# An antibody Fv against a Hippea DUF4387 protein

Our target is a DUF4387 domain-containing protein from Hippea, or possibly one domain of it: MRLKEAVKVLRSKNAGVWHITIDIVFKSEELYERAKLRLNRDFFKKLYKREDLMYFECDGINTLKVSFLRDASAGSLSDTDCLGANFYIPLLDVEI

Our starting Fv, with each chain numbered sequentially: VH: QVQLVESGGVVVQPGGSLRLSCAASGFTFSSYLMHWVRQAPGKGLEWVSLIFKVGGDTHYSDSVKGRFTISRDNSKNSLYLQMNSLRTEDTALYYCAKMGRDDSGSYYLDAWGQGTLVTVSS VL: QSVLTQPPSASGTPGQRVTISCSGSSAFLFYSPINWYQHLPGTAPKLLIYSDDKRPSGVPDRFSGSKSGTSASLAISGLQSEDEADYYCAAIGESGGGVFGGGTKLTVL

Modelled complex:
Amino acid sequence: MRLKEAVKVLRSKNAGVWHITIDIVFKSEELYERAKLRLNRDFFKKLYKREDLMYFECDGINTLKVSFLRDASAGSLSDTDCLGANFYIPLLDVEI
Amino acid sequence: QVQLVESGGVVVQPGGSLRLSCAASGFTFSSYLMHWVRQAPGKGLEWVSLIFKVGGDTHYSDSVKGRFTISRDNSKNSLYLQMNSLRTEDTALYYCAKMGRDDSGSYYLDAWGQGTLVTVSS
Amino acid sequence: QSVLTQPPSASGTPGQRVTISCSGSSAFLFYSPINWYQHLPGTAPKLLIYSDDKRPSGVPDRFSGSKSGTSASLAISGLQSEDEADYYCAAIGESGGGVFGGGTKLTVL
């Protein structure tokens, strides 16, 4: 199944000027555990091409959290997404 | 010490049915995903099926989908494989395997049983 | 479906270094951690390498794993006669099922 079918929240936002946070909240514990078969720290590092990517498993709330440095600071001239709201898009069609 | 002991492998005719069992000990069985893996004579390892910790999320290889059913009884520390509509190509040594996980979130089969031999022949 | 391909055989003499390859599509290998299993005839398979390059407790450091591009590799340095076995690369497939390579029979001459 596609990841977007398994989640109730999949969104990204700025974390300060230099970071993005992505929240992945699953519809159930079963879907959360299923997703972790494929999704791990290394998967996200490779998907987002970030060696400094932070990855957290929040088991009590069926949530994966990812955070990393932006390519451009929020609101700078090179910034094509000043709210950090579109960084979740590569995850939509990931198979789990 | 983790132990997995398969049983139930016998000679059976094509079209027949058979149920394999795997008795688990030495770990909290209900906390782990479980697999069946088989090896046909002269062939390599082939993944058969996977079951999640609780209830009904199950996965099957295309070669067995619709014919085999994986199940577990966490109160008995037991894994099962119901095999229906058996074919000669299902002849193999069937292994039960425990799925471990590391801190980075990677999965692997960290403990295996000795296997039980299923022979499908007329 | 994702496929992992291994050479059917490999050989070496005691003390040598032997490498066993495992090939797949670059997208699959890039995203999927590769595990290696040792299978001695008449015994249960044994986890040898997990997560591309990590060794479980009790596995000698002469066994090592690596992954690059379209290929993963198991290397055995200081080859010993007891290393004669079948070796399998494996991964979790994109839809959550298991994937094994075809296996490599290692002969120690």
């Amino acid at each position: 199944m596609r990841l977007k079918e398994a989640v109730k929240v999949l969104r990204s936002k700025n974390a300060g000027v230099w970071h993005i946070t992505i929240d992945i909240v699953f519809k159930s514990e079963e879907l959360y555990e299923r997703a972790k078969l494929r999704l791990n720290r290394d998967f996200f590092k490779k998907l987002y091409k970030r060696e400094d990517l932070m990855y957290f498993e929040c088991d009590g709330i069926n949530t994966l959290k990812v955070s990393f440095l932006r390519d451009a600071s929020a609101g700078s001239l090179s910034d094509t997404d000043c709210l950090g709201a579109n960084f979740y898009i590569p995850l939509l069609d990931v198979e789990i | 010490q983790v132990q997995l002991v398969e049983s139930g492998g016998v000679v059976v005719q094509p079209g027949g049915s058979l149920r394999l069992s795997c008795a688990a000990s030495g770990f909290t069985f209900s906390s782990y995903l479980m697999h069946w893996v088989r090896q046909a004579p002269g062939k390599g390892l082939e993944w058969v099926s996977l079951i999640f910790k609780v209830g009904g999320d199950t996965h099957y290889s295309d070669s067995v989908k619709g014919r085999f059913t994986i199940s577990r009884d966490n109160s008995k520390n037991s894994l099962y494989l119901q095999m229906n509509s058996l074919r000669t190509e299902d002849t193999a040594l069937y292994y039960c395997a425990k799925m471990g996980r590391d801190d980075s979130g990677s999965y692997y089969l960290d403990a295996w049983g000795q296997g039980t031999l299923v022979t499908v022949s007329s | 479906q994702s496929v992992l391909t291994q050479p059917p055989s490999a050989s070496g003499t005691p003390g040598q270094r032997v490498t066993i390859s495992c090939s797949g599509s670059s997208a699959f290998l890039f995203y999927s951690p590769i595990n290696w299993y040792q299978h001695l005839p008449g015994t249960a398979p044994k986890l040898l390498i997990y997560s591309d390059d990590k060794r479980p407790s009790g596995v000698p450091d002469r066994f090592s794993g690596s992954k690059s591009g379209t290929s993963a590799s198991l290397a055995i340095s200081g080859l010993q006669s007891e290393d004669e076995a079948d070796y399998y690369c494996a991964a979790i497939g994109e839809s959550g099922g298991g994937v094994f390579g075809g296996g490599t029979k290692l002969t120690v001459l």

Every structure and every change in binding you will meet here is a prediction, with no measurement behind it.

## Around the target's E33, R38 and R41

We begin with heavy-chain K53I + light-chain E94D. K53, in CDR-H2, forms a salt bridge with the target's E33, and E94, in CDR-L3, forms one with its R38. In silico, the pair should lower affinity, so the starting design remains our best so far, the incumbent. The variant has no reliable pose. Isoleucine drops a charge and aspartate shortens a reach, so either salt bridge could be the casualty.

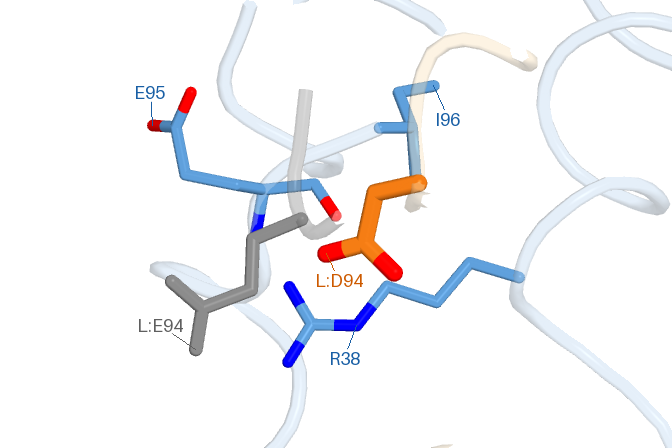
Light-chain E94D, laid onto the earlier pose near the target's R38, with the old side chain gray, the new one orange and target residues blue. Each close-up shows one of several predicted models, with close polar atoms joined by dashes; a bond that most other predictions lack is treated as absent in the text.

Next comes heavy-chain S104G + light-chain S32L. S104, in CDR-H3, grazes the target's N40 and R41, while S32, in CDR-L1, has no steady contact. Together they are predicted to make a better binder, and we keep both. G104 now hydrogen-bonds to the target's R41, backbone to backbone, perhaps thanks to glycine's flexibility. L32 makes no steady contact, but light-chain D52 and K67 no longer sit near like charges on the target, so we cannot assign the credit.

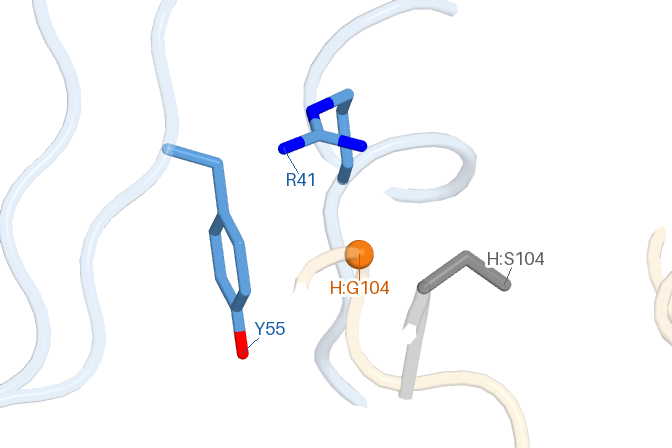
Heavy-chain S104G beside the target's R41 and Y55.

Now take light-chain E94Q alone. The glutamate lies against the target's R38 and pairs with its charge. What this change does, in the model, is leave binding about as it was, and the incumbent stays. Glutamine only brushes R38, so that salt bridge seems to be worth little, as is common for exposed ion pairs.

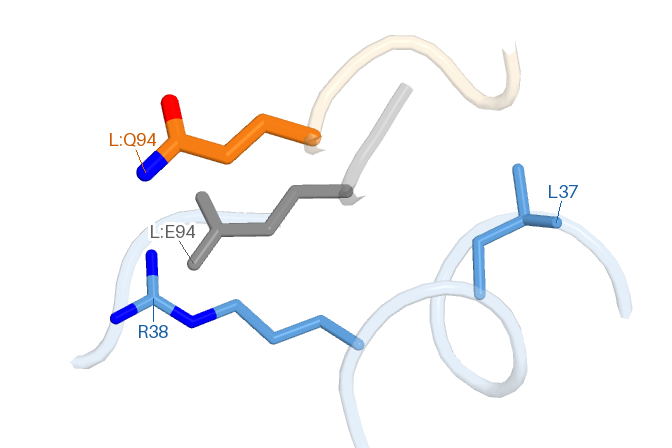
Light-chain E94Q with the target's L37 and R38.

## CDR-H3 near the target's N40

Heavy-chain S106N replaces a serine with no steady hold on the target. Built from the incumbent, this variant is the stronger predicted binder, and it takes over. The asparagine hydrogen-bonds to N40, in a target loop. Its amide probably spans a gap that serine's short hydroxyl could not.

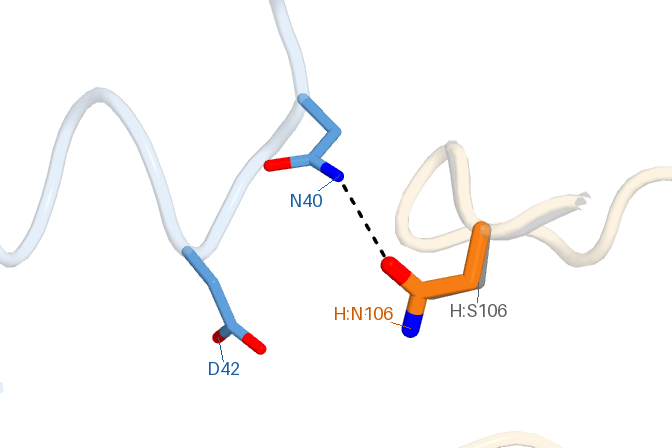
Heavy-chain S106N with the target's N40 and D42.

One residue back, we try heavy-chain G105N + light-chain F30V. G105 lightly touches the target's K36, N40, Y55 and E57. F30, in CDR-L1, rests on the target's K46 and makes a backbone hydrogen bond there. In silico, affinity should fall sharply, and we discard the pair. No dependable pose emerges. Asparagine may crowd the glycine's spot, though this round cannot separate that from losing the phenyl ring.

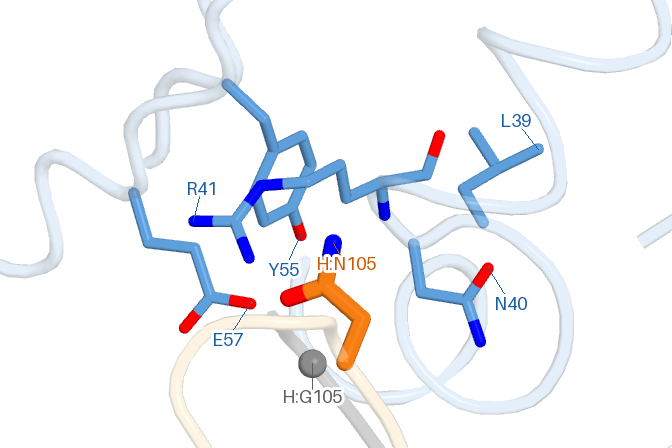
Heavy-chain G105N, laid onto the earlier pose among the target's L39, N40, R41, Y55 and E57.

## CDR-L3 near the target's L37

Light-chain S95Y puts a large ring where serine just grazes the target's L37. Against the incumbent, it is predicted to leave the binder essentially unchanged, so we pass over it. Tyrosine also only grazes L37. Apparently there is room here, but little for the ring to grip.

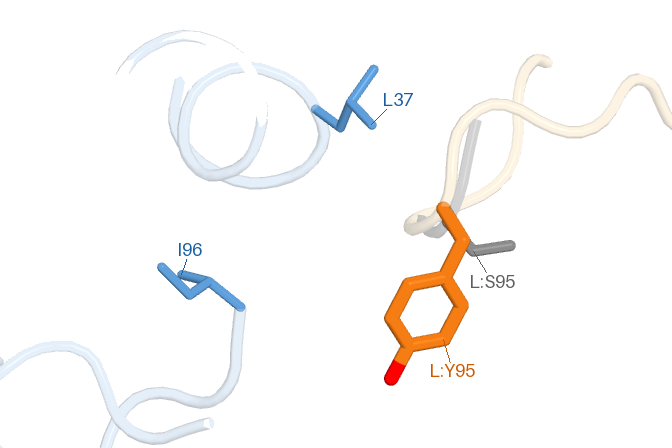
Light-chain S95Y near the target's L37 and I96.

Next door is light-chain G96K, at a glycine that also skims the target's L37. What this does, by prediction, is greatly reduce binding, and we set it aside. Lysine finds no steady partner, and over in CDR-H3, heavy-chain R101 loses its hydrogen bonds to the target's Y55 and K36 backbone. A long side chain here may nudge the whole Fv out of position.

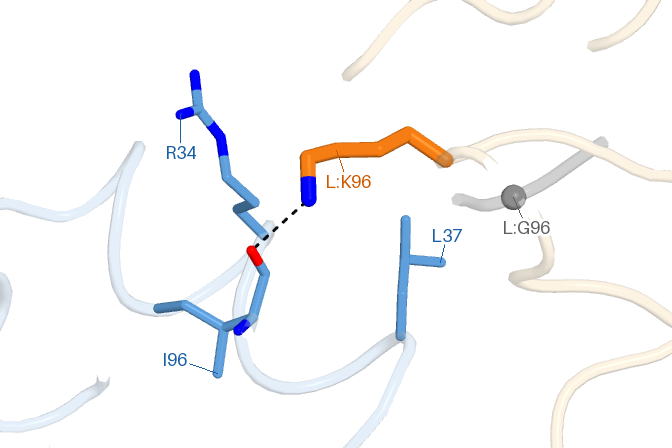
Light-chain G96K with the target's R34, L37 and I96.

## The heavy-chain loops and their light-chain neighbours

This round combines heavy-chain K53I + Y107F. K53 packs against the target's E33 and pairs with it, although the target's positive K36 is close. Y107, in CDR-H3, lies against the target's L37. The variant is modelled as much the weaker binder, so the incumbent holds. Without a trustworthy pose, we can only suspect the missing lysine charge, the missing tyrosine hydroxyl, or both.

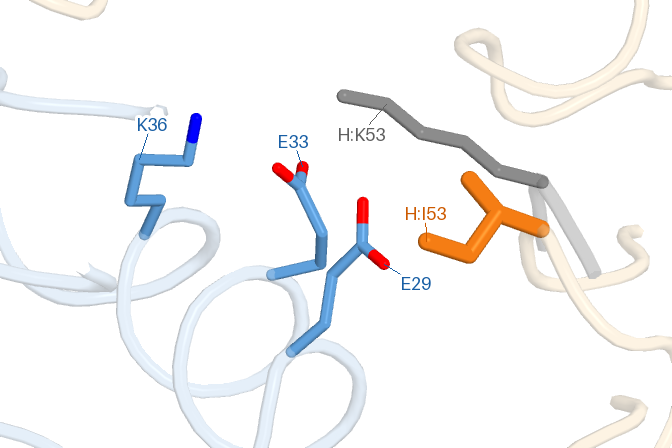
Heavy-chain K53I with the target's E29, E33 and K36.

Heavy-chain G105L takes us back, with a single change, to the glycine close to the target's K36, N40, Y55 and E57. In silico, it should lower affinity a great deal, and it goes no further. The model cannot place this variant with confidence. Leucine fares like asparagine, which suggests a shortage of space, or a backbone bend that needs glycine.

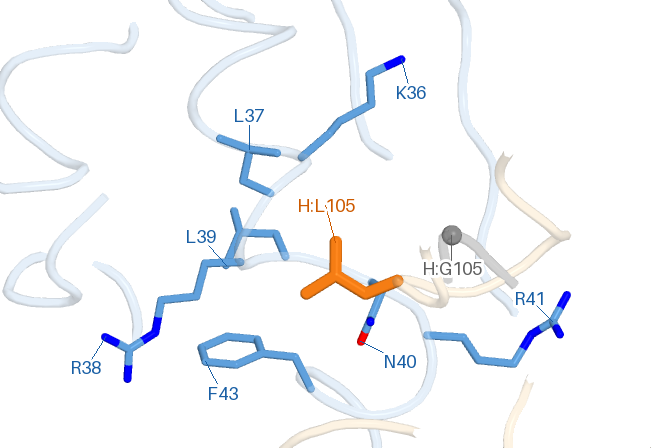
Heavy-chain G105L, laid onto the earlier pose beside the target's K36 through R41 and F43.

Now heavy-chain K53V + light-chain F30L, at residues that contact the target's E33 and K46 respectively. The pair is predicted to leave us a poorer binder, and we keep neither. V53 still packs against E33 but cannot form a salt bridge. L30 keeps the backbone hydrogen bond to K46 but loses the packing. Each gives something up, so either could explain the decline.

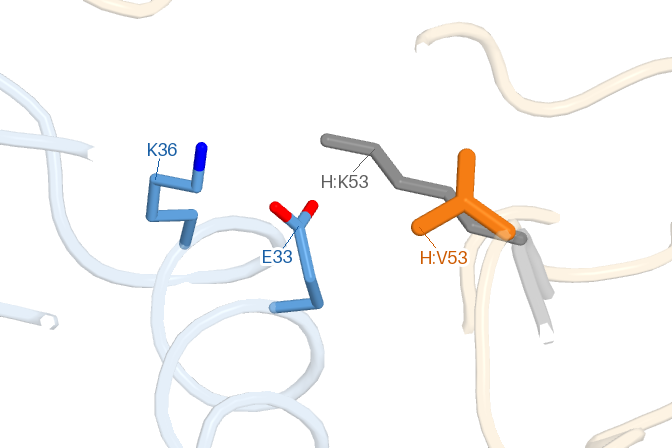
Heavy-chain K53V with the target's E33 and K36.

Heavy-chain G105E brings an acid to the glycine that skims the target's K36, N40, Y55 and E57. Its computed effect is to reduce binding severely, so the glycine stays. Again there is no credible pose. The target's E57 might repel glutamate, but neutral replacements fared as badly, so size or backbone shape is the likelier common cause.

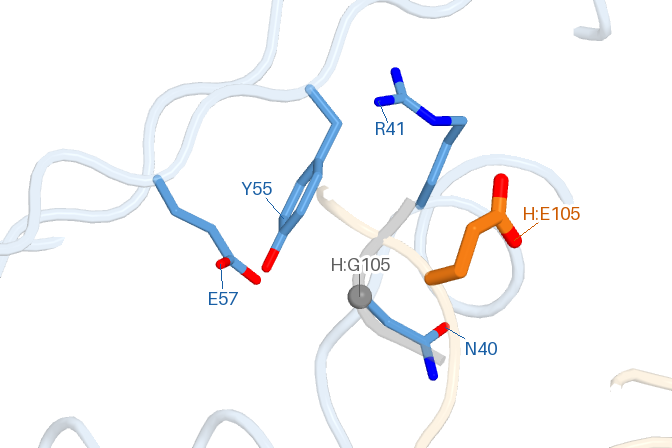
Heavy-chain G105E among the target's N40, R41, Y55 and E57.

We turn to heavy-chain D103T + light-chain G96D. D103, in CDR-H3, lightly touches the target's R41 and Y55, and G96 skims its L37. This variant is by far the weaker predicted binder, and we drop it. T103 brushes only Y55, and D96 has no steady contact. With both charges now disfavored at light-chain 96, glycine itself may matter, though losing the aspartate near R41 could contribute.

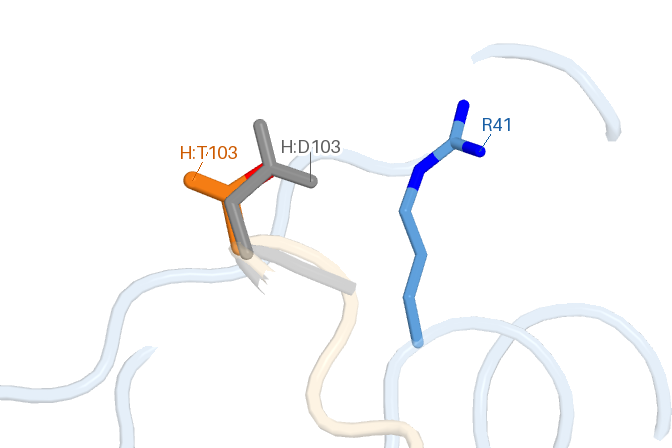
Heavy-chain D103T beside the target's R41.

## The target's helix face and adjoining strands

Heavy-chain F52W + light-chain S95F enlarges two side chains. F52, in CDR-H2, lies across the target's helical E33, R34 and L37, while S95 grazes L37. In silico, the pair should lower affinity, and the incumbent stays. Tryptophan keeps the same partners and F95 meets the target's R34, but heavy-chain K53 stops packing against E33 and heavy-chain R101 loses its bond to the target's K36 backbone. The added bulk may be prying neighbouring contacts apart.

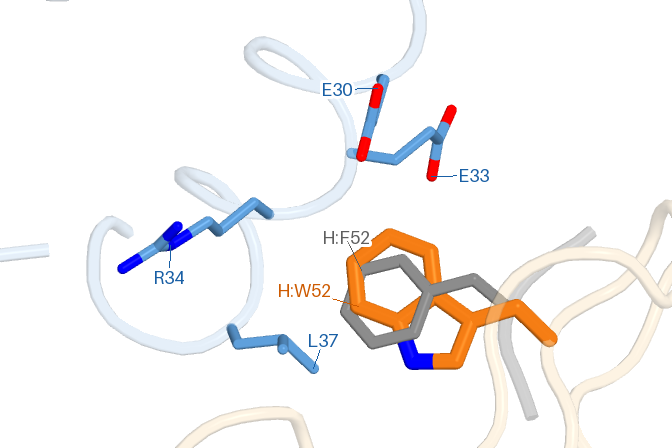
Heavy-chain F52W against the target's E30, E33, R34 and L37.

Heavy-chain D103E lengthens the acid that brushes the target's R41 and Y55. The prediction is a more or less unchanged binder, so we stay with aspartate. Glutamate makes the same glancing contacts, and its extra reach seems to buy nothing.

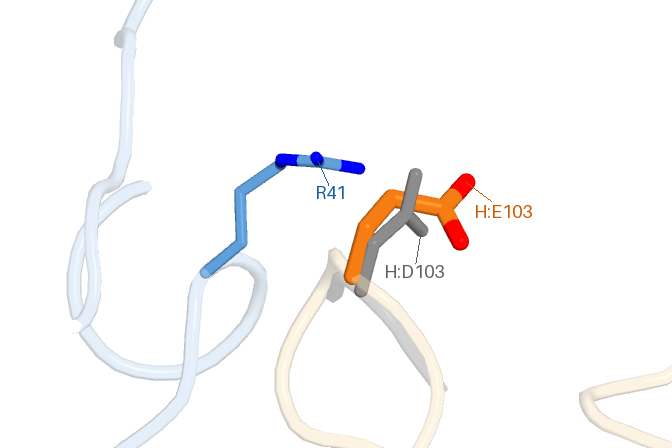
Heavy-chain D103E beside the target's R41.

Consider heavy-chain F52L + R101D. F52 covers the target's E33, R34 and L37. R101 forms a salt bridge with the target's E57, hydrogen-bonds to its Y55 and K36 backbone, and packs against K36 and E57, despite sharing K36's charge. What the pair does, in the model, is cut binding drastically, and we reject it. No reliable pose remains. Aspartate would face E57 with a like charge and lacks arginine's hydrogen-bond donors, making it the natural suspect.

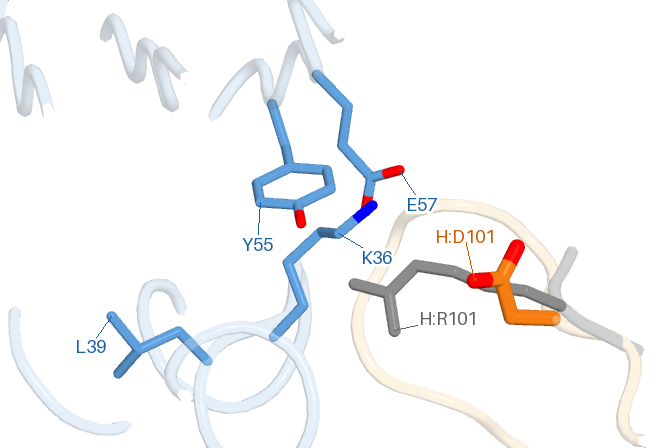
Heavy-chain R101D, laid onto the earlier pose with the target's K36, L39, Y55 and E57.

Next is heavy-chain F52L + light-chain E94Q, changing the ring on the target's E33, R34 and L37 and the acid paired with its R38. This variant is the stronger predicted binder and becomes the incumbent. Leucine retains the ring's partners, while glutamine just touches L37 and R38. E94Q alone made little difference in an earlier incumbent, which points toward leucine, perhaps as a snugger fit. The contacts themselves don't explain the gain.

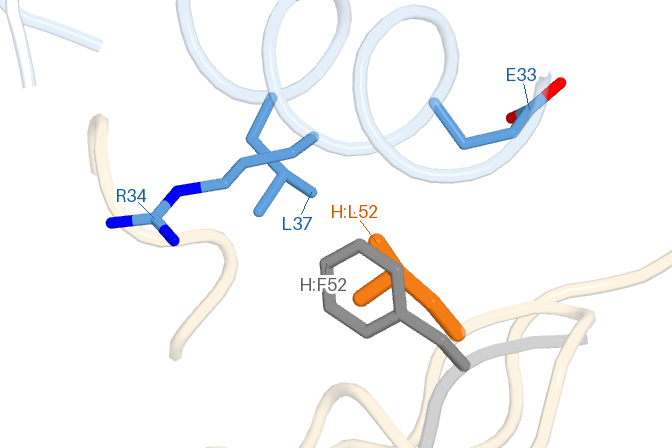
Heavy-chain F52L against the target's E33, R34 and L37.

Now we have heavy-chain R101D + Y107V. In this incumbent, R101 also hydrogen-bonds to the backbone of the target's L39, alongside its contacts with K36, Y55 and E57. Y107 rests on the target's L37. In silico, affinity should drop steeply, so neither change is kept. The pose is again uncertain. R101D is common to two such results, which fits an anchoring role for arginine, although valine may also leave L37 poorly covered.

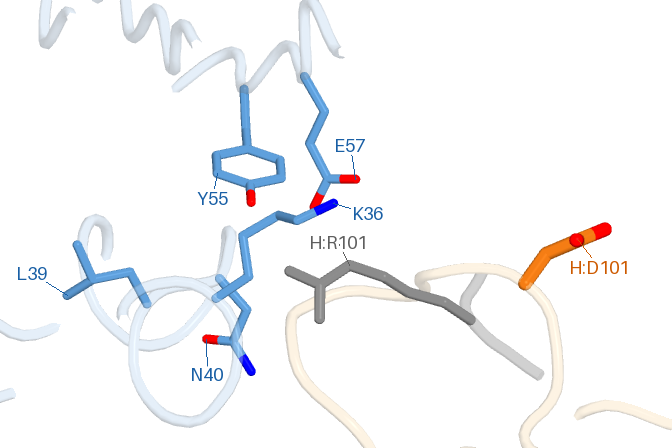
Heavy-chain R101D, laid onto the earlier pose near the target's K36, L39, N40, Y55 and E57.

Heavy-chain Y107A + light-chain Y31F alters two tyrosines, the first against the target's L37 and the second, in CDR-L1, against its K46. They are predicted to leave a far poorer binder, and the incumbent stands. The model settles on no convincing pose. Alanine removes a whole ring and phenylalanine only a hydroxyl, so I suspect Y107A more, though neither was tried alone.

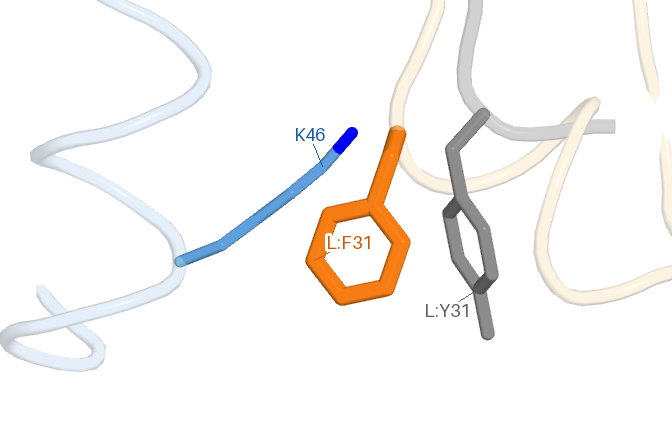
Light-chain Y31F beside the target's K46.

## What this target wants

The best design carries heavy-chain F52L + S104G + S106N and light-chain S32L + E94Q. It is predicted to bind far better than the start, with moderate confidence in its modelled interface.

Its sequence is: VH: QVQLVESGGVVVQPGGSLRLSCAASGFTFSSYLMHWVRQAPGKGLEWVSLILKVGGDTHYSDSVKGRFTISRDNSKNSLYLQMNSLRTEDTALYYCAKMGRDDGGNYYLDAWGQGTLVTVSS VL: QSVLTQPPSASGTPGQRVTISCSGSSAFLFYLPINWYQHLPGTAPKLLIYSDDKRPSGVPDRFSGSKSGTSASLAISGLQSEDEADYYCAAIGQSGGGVFGGGTKLTVL

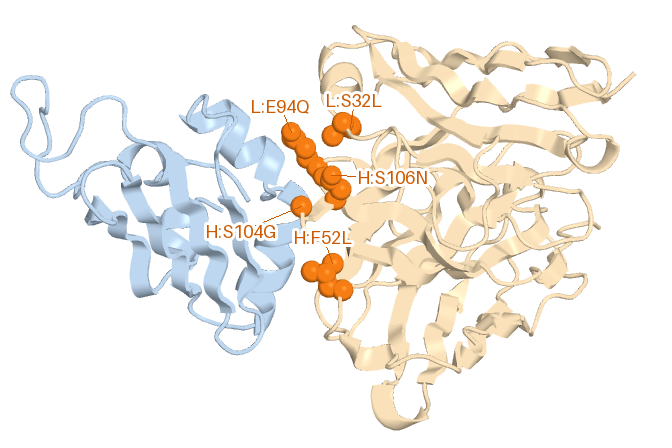
The whole final complex, with the target pale blue, the binder pale orange and side chains that differ from the start as orange spheres.

The predictions favor a CDR-H3 that meets the target's polar groups closely. That means arginine at heavy-chain 101 for the target's E57, Y55 and nearby backbone, glycine at 104 for the R41 backbone, and asparagine at 106 for N40. Either acid serves at heavy-chain 103, where aspartate ends up paired with the target's R41.

On the helix, they favor leucine at heavy-chain 52, lysine at 53 facing the target's E33, and tyrosine at 107 over its L37. Light-chain F30 and Y31, near the target's K46, seem worth keeping. Remember that all these positions, like heavy-chain 101 and 104, changed only in pairs. Light-chain 94 appears not to need its charge.

Above all, the predictions argue against adding side chains at heavy-chain G105 or light-chain G96, putting an acid opposite the target's E57, or piling aromatic bulk onto its helix. Those two glycines hardly touch the target, yet every variant that replaced one is predicted to bind far worse.